Mutating a nanobody against the methyltransferase RlmB

The target was the 23S rRNA (guanosine(2251)-2'-O)-methyltransferase RlmB from a Eubacteriaceae bacterium, possibly just one domain of it: MEFLHIEGKRAVEEAIKAGAKINYIMLADGLHLGNIVALAKEHRIRTKMVSRTKMDYTSKTKKHQGVIAVLSAFDYSDIDDMLDKAKTNNEKPFLIIADQITDPHNLGAIIRSAECFGAHGLILPKNRSAEVNETVYRSSSGAASRVKIARVTNLTNEISRLKQKGFWIIGADMEGSSLEETDFDLPLALVLGAEGSGISRLVKEKCDFITGIPLKGHVTSLNVSVAAGILFYKISQSRR

The starting binder was a 112-residue nanobody: EVQLVESGGGLVQAGGSLRLSCVASGIILGDGQQAWYRQPPGNERDWVATIEKDNTRYADSVKGRFTVSRDNAKNTLYLQMNSLEPEDTATYYCWDYDYDIWGQGTLVTVSS

Co-folded model of the target and the binder:
Amino acid sequence: MEFLHIEGKRAVEEAIKAGAKINYIMLADGLHLGNIVALAKEHRIRTKMVSRTKMDYTSKTKKHQGVIAVLSAFDYSDIDDMLDKAKTNNEKPFLIIADQITDPHNLGAIIRSAECFGAHGLILPKNRSAEVNETVYRSSSGAASRVKIARVTNLTNEISRLKQKGFWIIGADMEGSSLEETDFDLPLALVLGAEGSGISRLVKEKCDFITGIPLKGHVTSLNVSVAAGILFYKISQSRR
Amino acid sequence: EVQLVESGGGLVQAGGSLRLSCVASGIILGDGQQAWYRQPPGNERDWVATIEKDNTRYADSVKGRFTVSRDNAKNTLYLQMNSLEPEDTATYYCWDYDYDIWGQGTLVTVSS
Repeated sequence: MEFLHIEGKRAVEEAIKAGAKINYIMLADGLHLGNIVALAKEHRIRTKMVSRTKMDYTSKTKKHQGVIAVLSAFDYSDIDDMLDKAKTNNEKPFLIIADQITDPHNLGAIIRSAECFGAHGLILPKNRSAEVNETVYRSSSGAASRVKIARVTNLTNEISRLKQKGFWIIGADMEGSSLEETDFDLPLALVLGAEGSGISRLVKEKCDFITGIPLKGHVTSLNVSVAAGILFYKISQSRR
Repeated sequence: EVQLVESGGGLVQAGGSLRLSCVASGIILGDGQQAWYRQPPGNERDWVATIEKDNTRYADSVKGRFTVSRDNAKNTLYLQMNSLEPEDTATYYCWDYDYDIWGQGTLVTVSS
């Protein structure tokens, strides 16, 4: 699956008005869709007439109402866009690095929390990571369209570059110091790792600090999206 | 006028030590972020060490030999360099994160 779909007359109209990056809009033959055609023209979005048979085959919801907006694969940002956002907002940078997050539901939830707590961006490795697909988009409650997300070939190289730009790299790990003892009021990148295996060894070696959430029970780890939410809240709180 | 002025460079034999100073004027270093960089002859500027609040970080090539510190009473950043090697030969610069300013540099030459 290479494309995102928004289906239905109202949903597509709202996406156009919100400035979603739509590649083209499929319109079913024989329907009066003048409002969408006018909106598409006003926003310089291509439209494409298709048969109802093709639309039914293409539809993922089966409730398309004769209209499907097709978006490209997720439009990834550059990391410099994230730094510019922080500078424009007069904020210390807060970036998230997702190391080996392969479950799209976890990635979506992390993106949602990142948006809620004002992270300036999220960095994913190109390999061994979930892609931002329809599942991730839905799980994020649409936050994937608001959060700057970059893909990089090599996390350790990127971490080294961030350090040279004044970033402190904080890894989240169960054996880290308590989050209550960690100073988050720094230009920071927070590293999240896979459940169970945690942050990969090479990435962990590049972290300046390791922080953890103290647990009382016998289960030794939290779901990564839950851990992210707790950490993001603490970071947001310490930055006032 | 805001400026950073490095001093303490010079010629030293391999295995020796030097202490570099970076005096700030027009700004207060405080608990902010400062760093040392170095530019070996004919090469690009490389990061050496960073201090912010009580946190310090070092490049692998200098870890265990160099120590960054700050004396807020003197508004001065220091780099203590021990067990110097010819590969440490460079012009050393201090840098302030918040103001994004550099000093003019001080030359360190380590002879074999």

All structures and binding effects here were computed, not measured in a laboratory. Residues are numbered sequentially along each chain, not by an antibody scheme.

The site centered on the target's W168, a strand residue, with nonpolar L186, P187 and F209, acidic D183, D185 and D208, and backbone from K163 to F167. The nanobody's CDR2 loop set T50, E52, N55 and R57 against W168, while its K53 and R57 paired with the aspartates. Its Q33 (CDR1) and Y97 (CDR3) met target G166, and its framework Y37 hydrogen-bonded to the backbone of target Q164. Each step mutated the current lead, the best design up to that point.

Taken on its own, the first mutation, E52L in CDR2, appeared to favor predicted binding strongly. The glutamate had lain against target W168 and L186 and hydrogen-bonded to the tryptophan. Leucine kept both neighbors, and the binder's Q33 picked up a hydrogen bond to W168. A hydrocarbon probably suited this greasy spot better than a carboxylate, which is costly to pull out of water. This variant became the current lead.

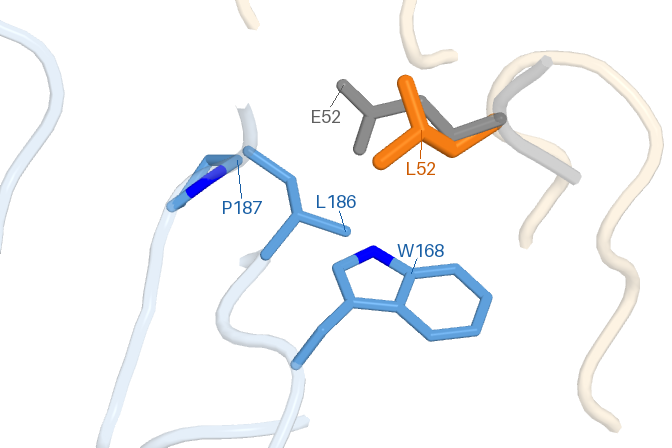
E52L, with the old side chain in gray, the new one in orange, and target W168, L186 and P187 in blue. Each close-up shows one of several predicted models, with close polar atoms joined by dashes; the description keeps to bonds found in a majority of the models.

My reading of the prediction for L52T/Y97F was that it weakened binding greatly. No reliable complex emerged, so there were no new contacts to inspect. Threonine offered target W168 and L186 less nonpolar surface than leucine, and phenylalanine removed the hydroxyl from the CDR3 ring beside target G166 and P187. Either could have been responsible, and neither was kept.

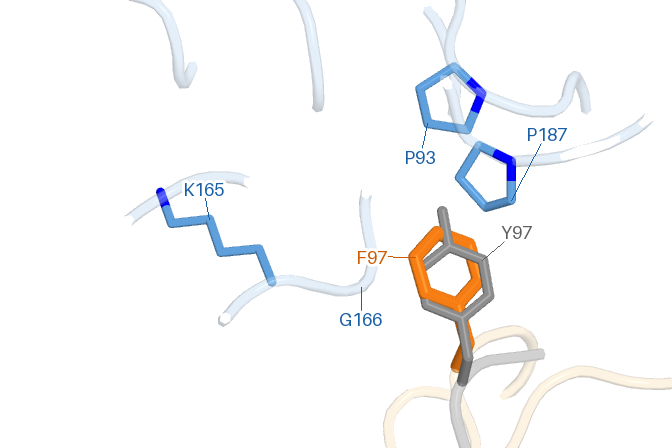
Y97F beside target P93, K165, G166 and P187.

Variant K53R/T56V/R57H/Y97E behaved in the model as a poorer binder and was dropped. R53 preserved the salt bridge to target D183, and position 56 still only grazed target W168. H57 hydrogen-bonded to target D208 but lost arginine's salt bridge there, along with its bonds to the K163 and F167 backbone. E97 let go of target G166 and P187. The losses at 57 and 97 seemed the likeliest causes.

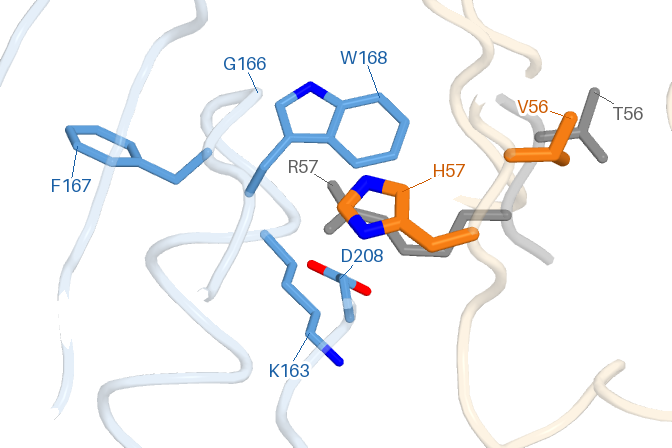
R57H and T56V with target K163, F167, W168 and D208.

With Q33L/L52M/N55K/R57W, the modelled association seemed to deteriorate sharply, and the current lead stayed. The variant could not be placed with confidence. Leucine could not make Q33's hydrogen bonds to target G166 and W168, nor could tryptophan replace R57's salt bridge to target D208. Two more side chains facing W168 changed too, so the blame could not be divided.

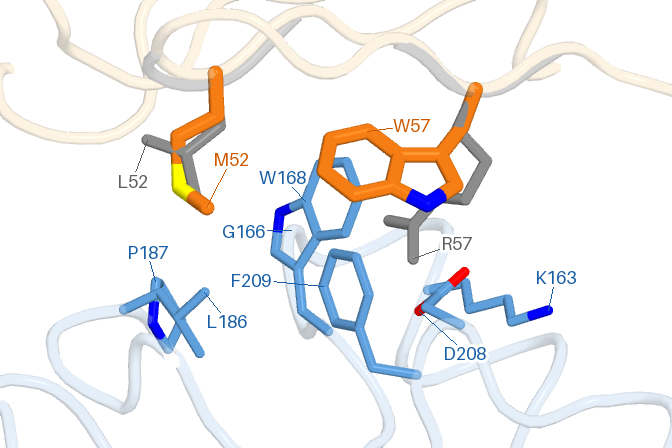
R57W and L52M laid onto the earlier design's pose, near target K163, W168, L186 and D208.

Relative to the current lead, Q33P/K53R/R57E/W95Q was predicted to bind far worse and was discarded. It had no dependable binding geometry. Glutamate at 57 would have faced target D208 with a like charge, and proline at 33 lacked glutamine's hydrogen-bonding amide. Both were plausible culprits, whereas W95 in CDR3 had only brushed target K165 and G166.

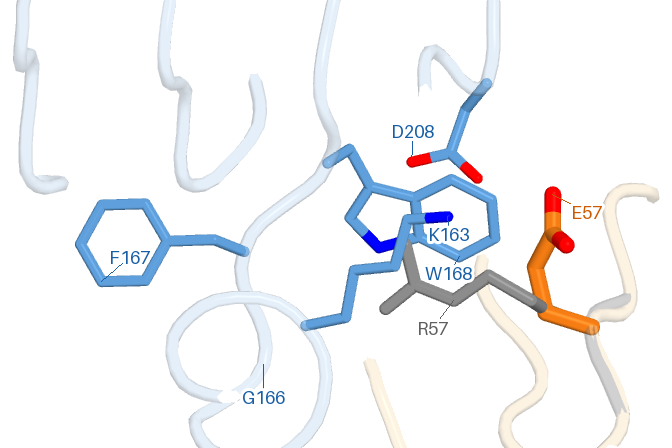
R57E laid onto the earlier design's pose, near target K163, F167, W168 and D208.

Taken as a pair, N55V/R57K in CDR2 appeared to favor predicted binding. Valine lay against target W168 and F209 as asparagine had, but gave those rings a nonpolar partner. Lysine kept the salt bridge to target D208 and the bond to the F167 backbone. It gave up arginine's contacts with target K163, including a close approach of two positive charges. Either mutation might have helped, and both entered the current lead.

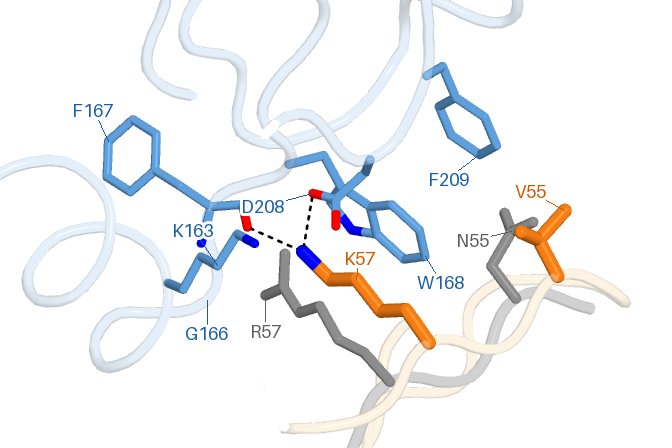
R57K and N55V with target K163, W168, D208 and F209.

My guess from the model was that I28A/L52V/V55Y/Y99R left binding about unchanged, so the current lead stood. The smaller V52 still reached target W168 and L186. Y55 stayed on W168 and traded target F209 for a hydrogen bond to target D183. Positions 28 in CDR1 and 99 in CDR3 had no lasting contact before or after. Gains and losses may have cancelled.

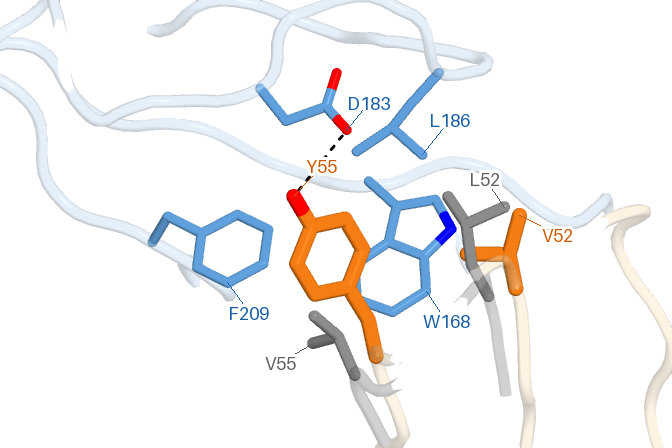
V55Y and L52V with target W168, D183, L186 and F209.

Variant T50S/L52V/V55A/Y97F behaved as a badly compromised binder in the prediction and was set aside. No trustworthy complex formed. Three CDR2 side chains around target W168 shrank together, which probably left its ring poorly covered, although the missing hydroxyl at binder position 97 could also have mattered.

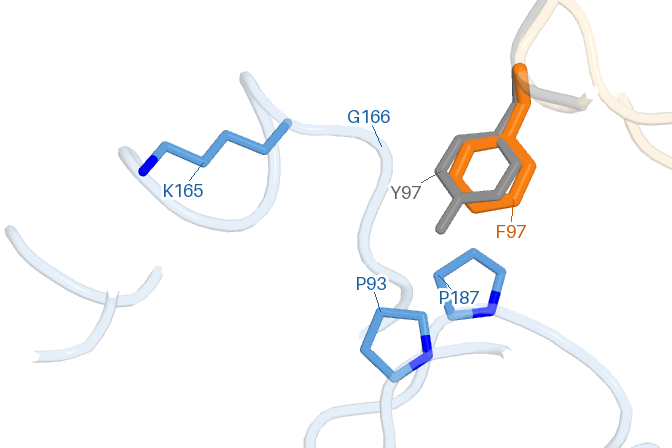
Y97F laid onto the earlier design's pose, beside target P93, K165, G166 and P187.

With K57N alone, the computed association seemed to deteriorate greatly, and the current lead kept its lysine. Asparagine still touched target W168 and hydrogen-bonded to target D208, but the salt bridge and the bond to the target's F167 backbone disappeared. So did a backbone hydrogen bond from binder W47 to target Q164. In this setting, a short neutral amide apparently could not replace a long cation.

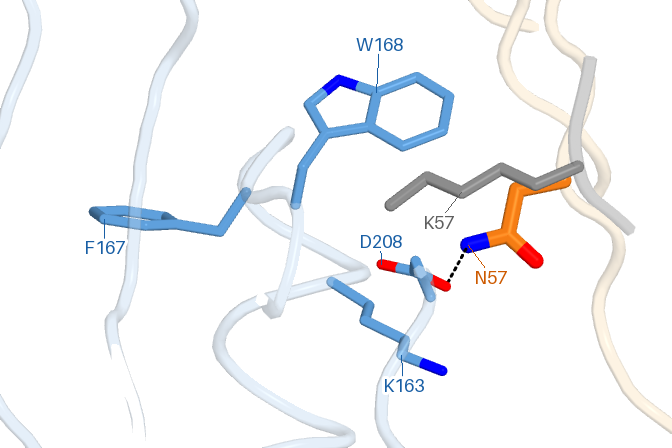
K57N with target K163, F167, W168 and D208.

Relative to the current lead, T50G in CDR2 was expected to bind much worse and was not kept. Threonine had rested on target W168, while glycine made no stable contact, and nothing else at the interface changed. The cost likely came from lost packing, perhaps with extra backbone flexibility.

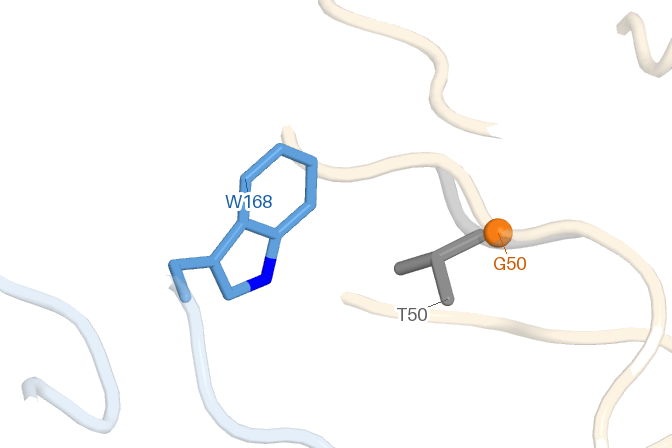
T50G next to target W168.

Taken together, K57L/Y97F appeared to disfavor predicted binding heavily, and the pair was dropped. The model found no convincing placement. Leucine could offer neither a charge to target D208 nor a hydrogen bond to the F167 backbone. Y97F had again appeared in a much poorer variant, but always in company, so its own effect was unresolved.

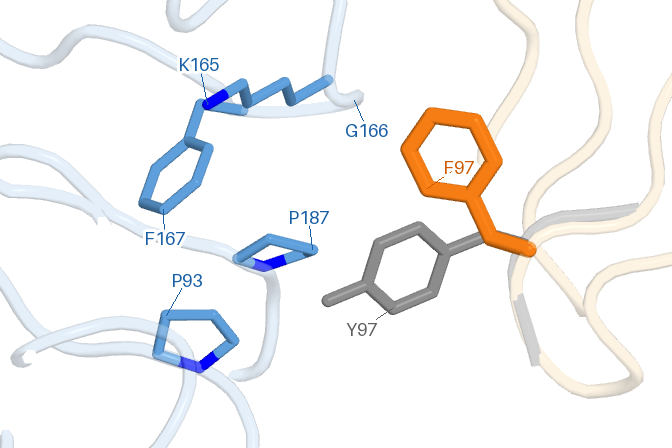
Y97F laid onto the earlier design's pose, near target K165, G166, F167 and P187.

My reading of W95N/Y97R, both in CDR3, was that it weakened modelled binding by a wide margin, leaving the current lead in place. N95 lost tryptophan's contact with target G166. R97 stayed against target P187 and added a hydrogen bond to the target's K165 backbone. That bond apparently did not make up for removing two aromatic side chains.

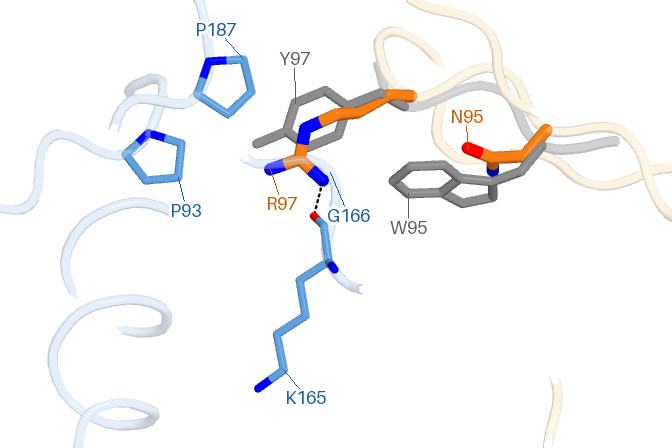
Y97R and W95N with target P93, K165, G166 and P187.

Variant Q33N/L52F/K53S/K57L behaved as a far weaker binder in the computation and was rejected. Its position on the target was uncertain. It removed both lysines that had paired with target D183 and D208, shortened the amide that reached target G166, and put a bulkier ring at 52. Any of these could have hurt.

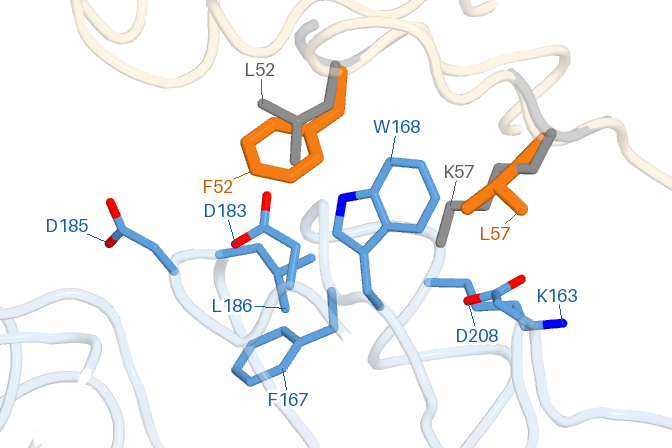
K57L and L52F laid onto the earlier design's pose, near target W168, D183, L186 and D208.

With Q34Y/V55Y/K57N/Y99R, the predicted association seemed to improve, and this variant became the current lead. Y55 kept valine's contacts with target W168 and F209, reached L186, and hydrogen-bonded to D183. N57 again swapped the salt bridge to target D208 for a hydrogen bond, while Y34 in CDR1 and R99 in CDR3 made no persistent contact. Since K57N alone had been very costly, its companions evidently compensated. The broad footprint of Y55 was the most visible candidate, but no step isolated it.

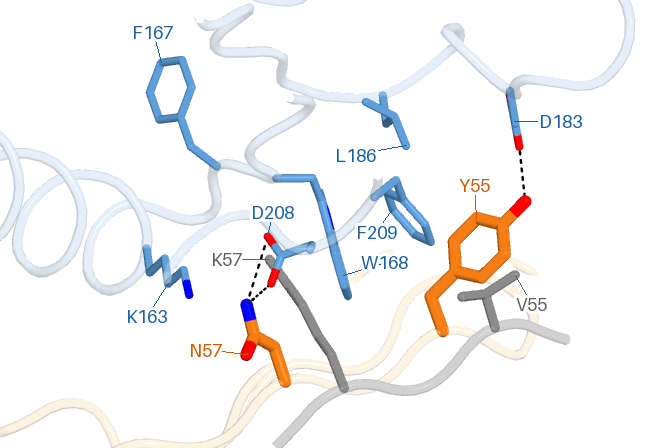
V55Y and K57N with target W168, D183, L186, D208 and F209.

Relative to the current lead, T50V/T56N/Y97G/D100N was predicted to bind far worse and was not adopted. No credible complex emerged. Glycine removed the ring that had covered target G166 and P187, and valine removed a hydroxyl beside target W168. Binder T56 and D100 had only skimmed the target, making them less likely causes.

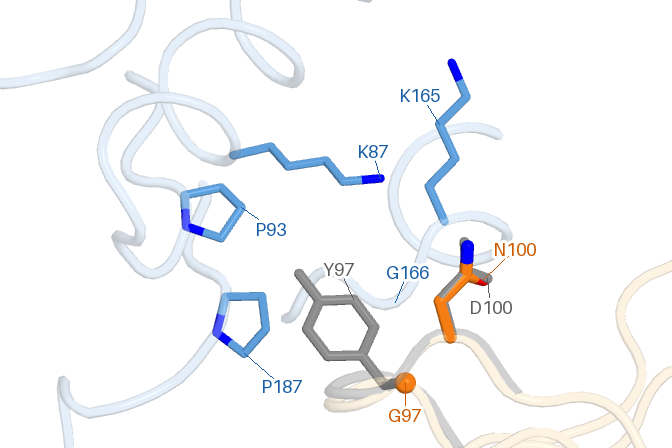
Y97G and D100N laid onto the earlier design's pose, near target K87, G166 and P187.

The best design overall carried Q34Y/E52L/N55Y/R57N/Y99R and was predicted to bind far better than the start, with a confidently modelled interface: EVQLVESGGGLVQAGGSLRLSCVASGIILGDGQYAWYRQPPGNERDWVATILKDYTNYADSVKGRFTVSRDNAKNTLYLQMNSLEPEDTATYYCWDYDRDIWGQGTLVTVSS

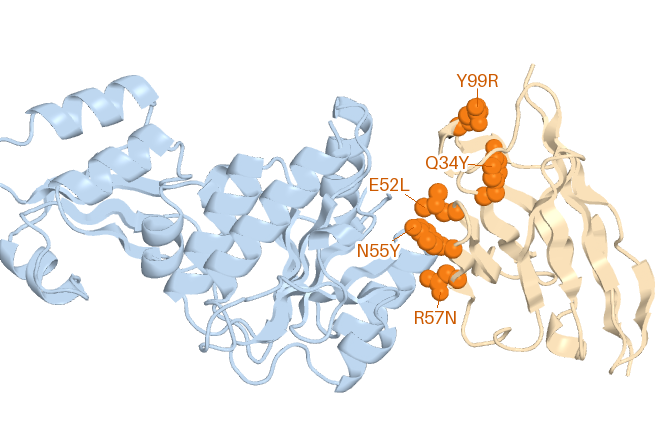
The final complex, with the target in pale blue, the binder in pale orange and the side chains that differ from the start as orange spheres.

The predictions favored a binder that surrounded target W168 with CDR2 side chains. The clearest evidence was for leucine over glutamate at 52 and threonine over glycine at 50. Position 55 did well, alongside other mutations, with valine or with a tyrosine that spanned the nonpolar patch and reached target D183. Position 57 favored a hydrogen-bond donor for target D208: lysine served, while asparagine did so only together with Q34Y/V55Y/Y99R.

Around that core, the best design paired its K53 with target D183 and its framework D60 with target K206. Its Q33 and Y37 bonded to target backbone, its W47 lay against target K163 and Q164, and its Y97 covered target G166 and P187. Mostly on the evidence of combined mutations, the predictions argued against shrinking several side chains around W168, putting acidic or nonpolar residues at 57, replacing Q33, or stripping the aromatic rings from 95 and 97.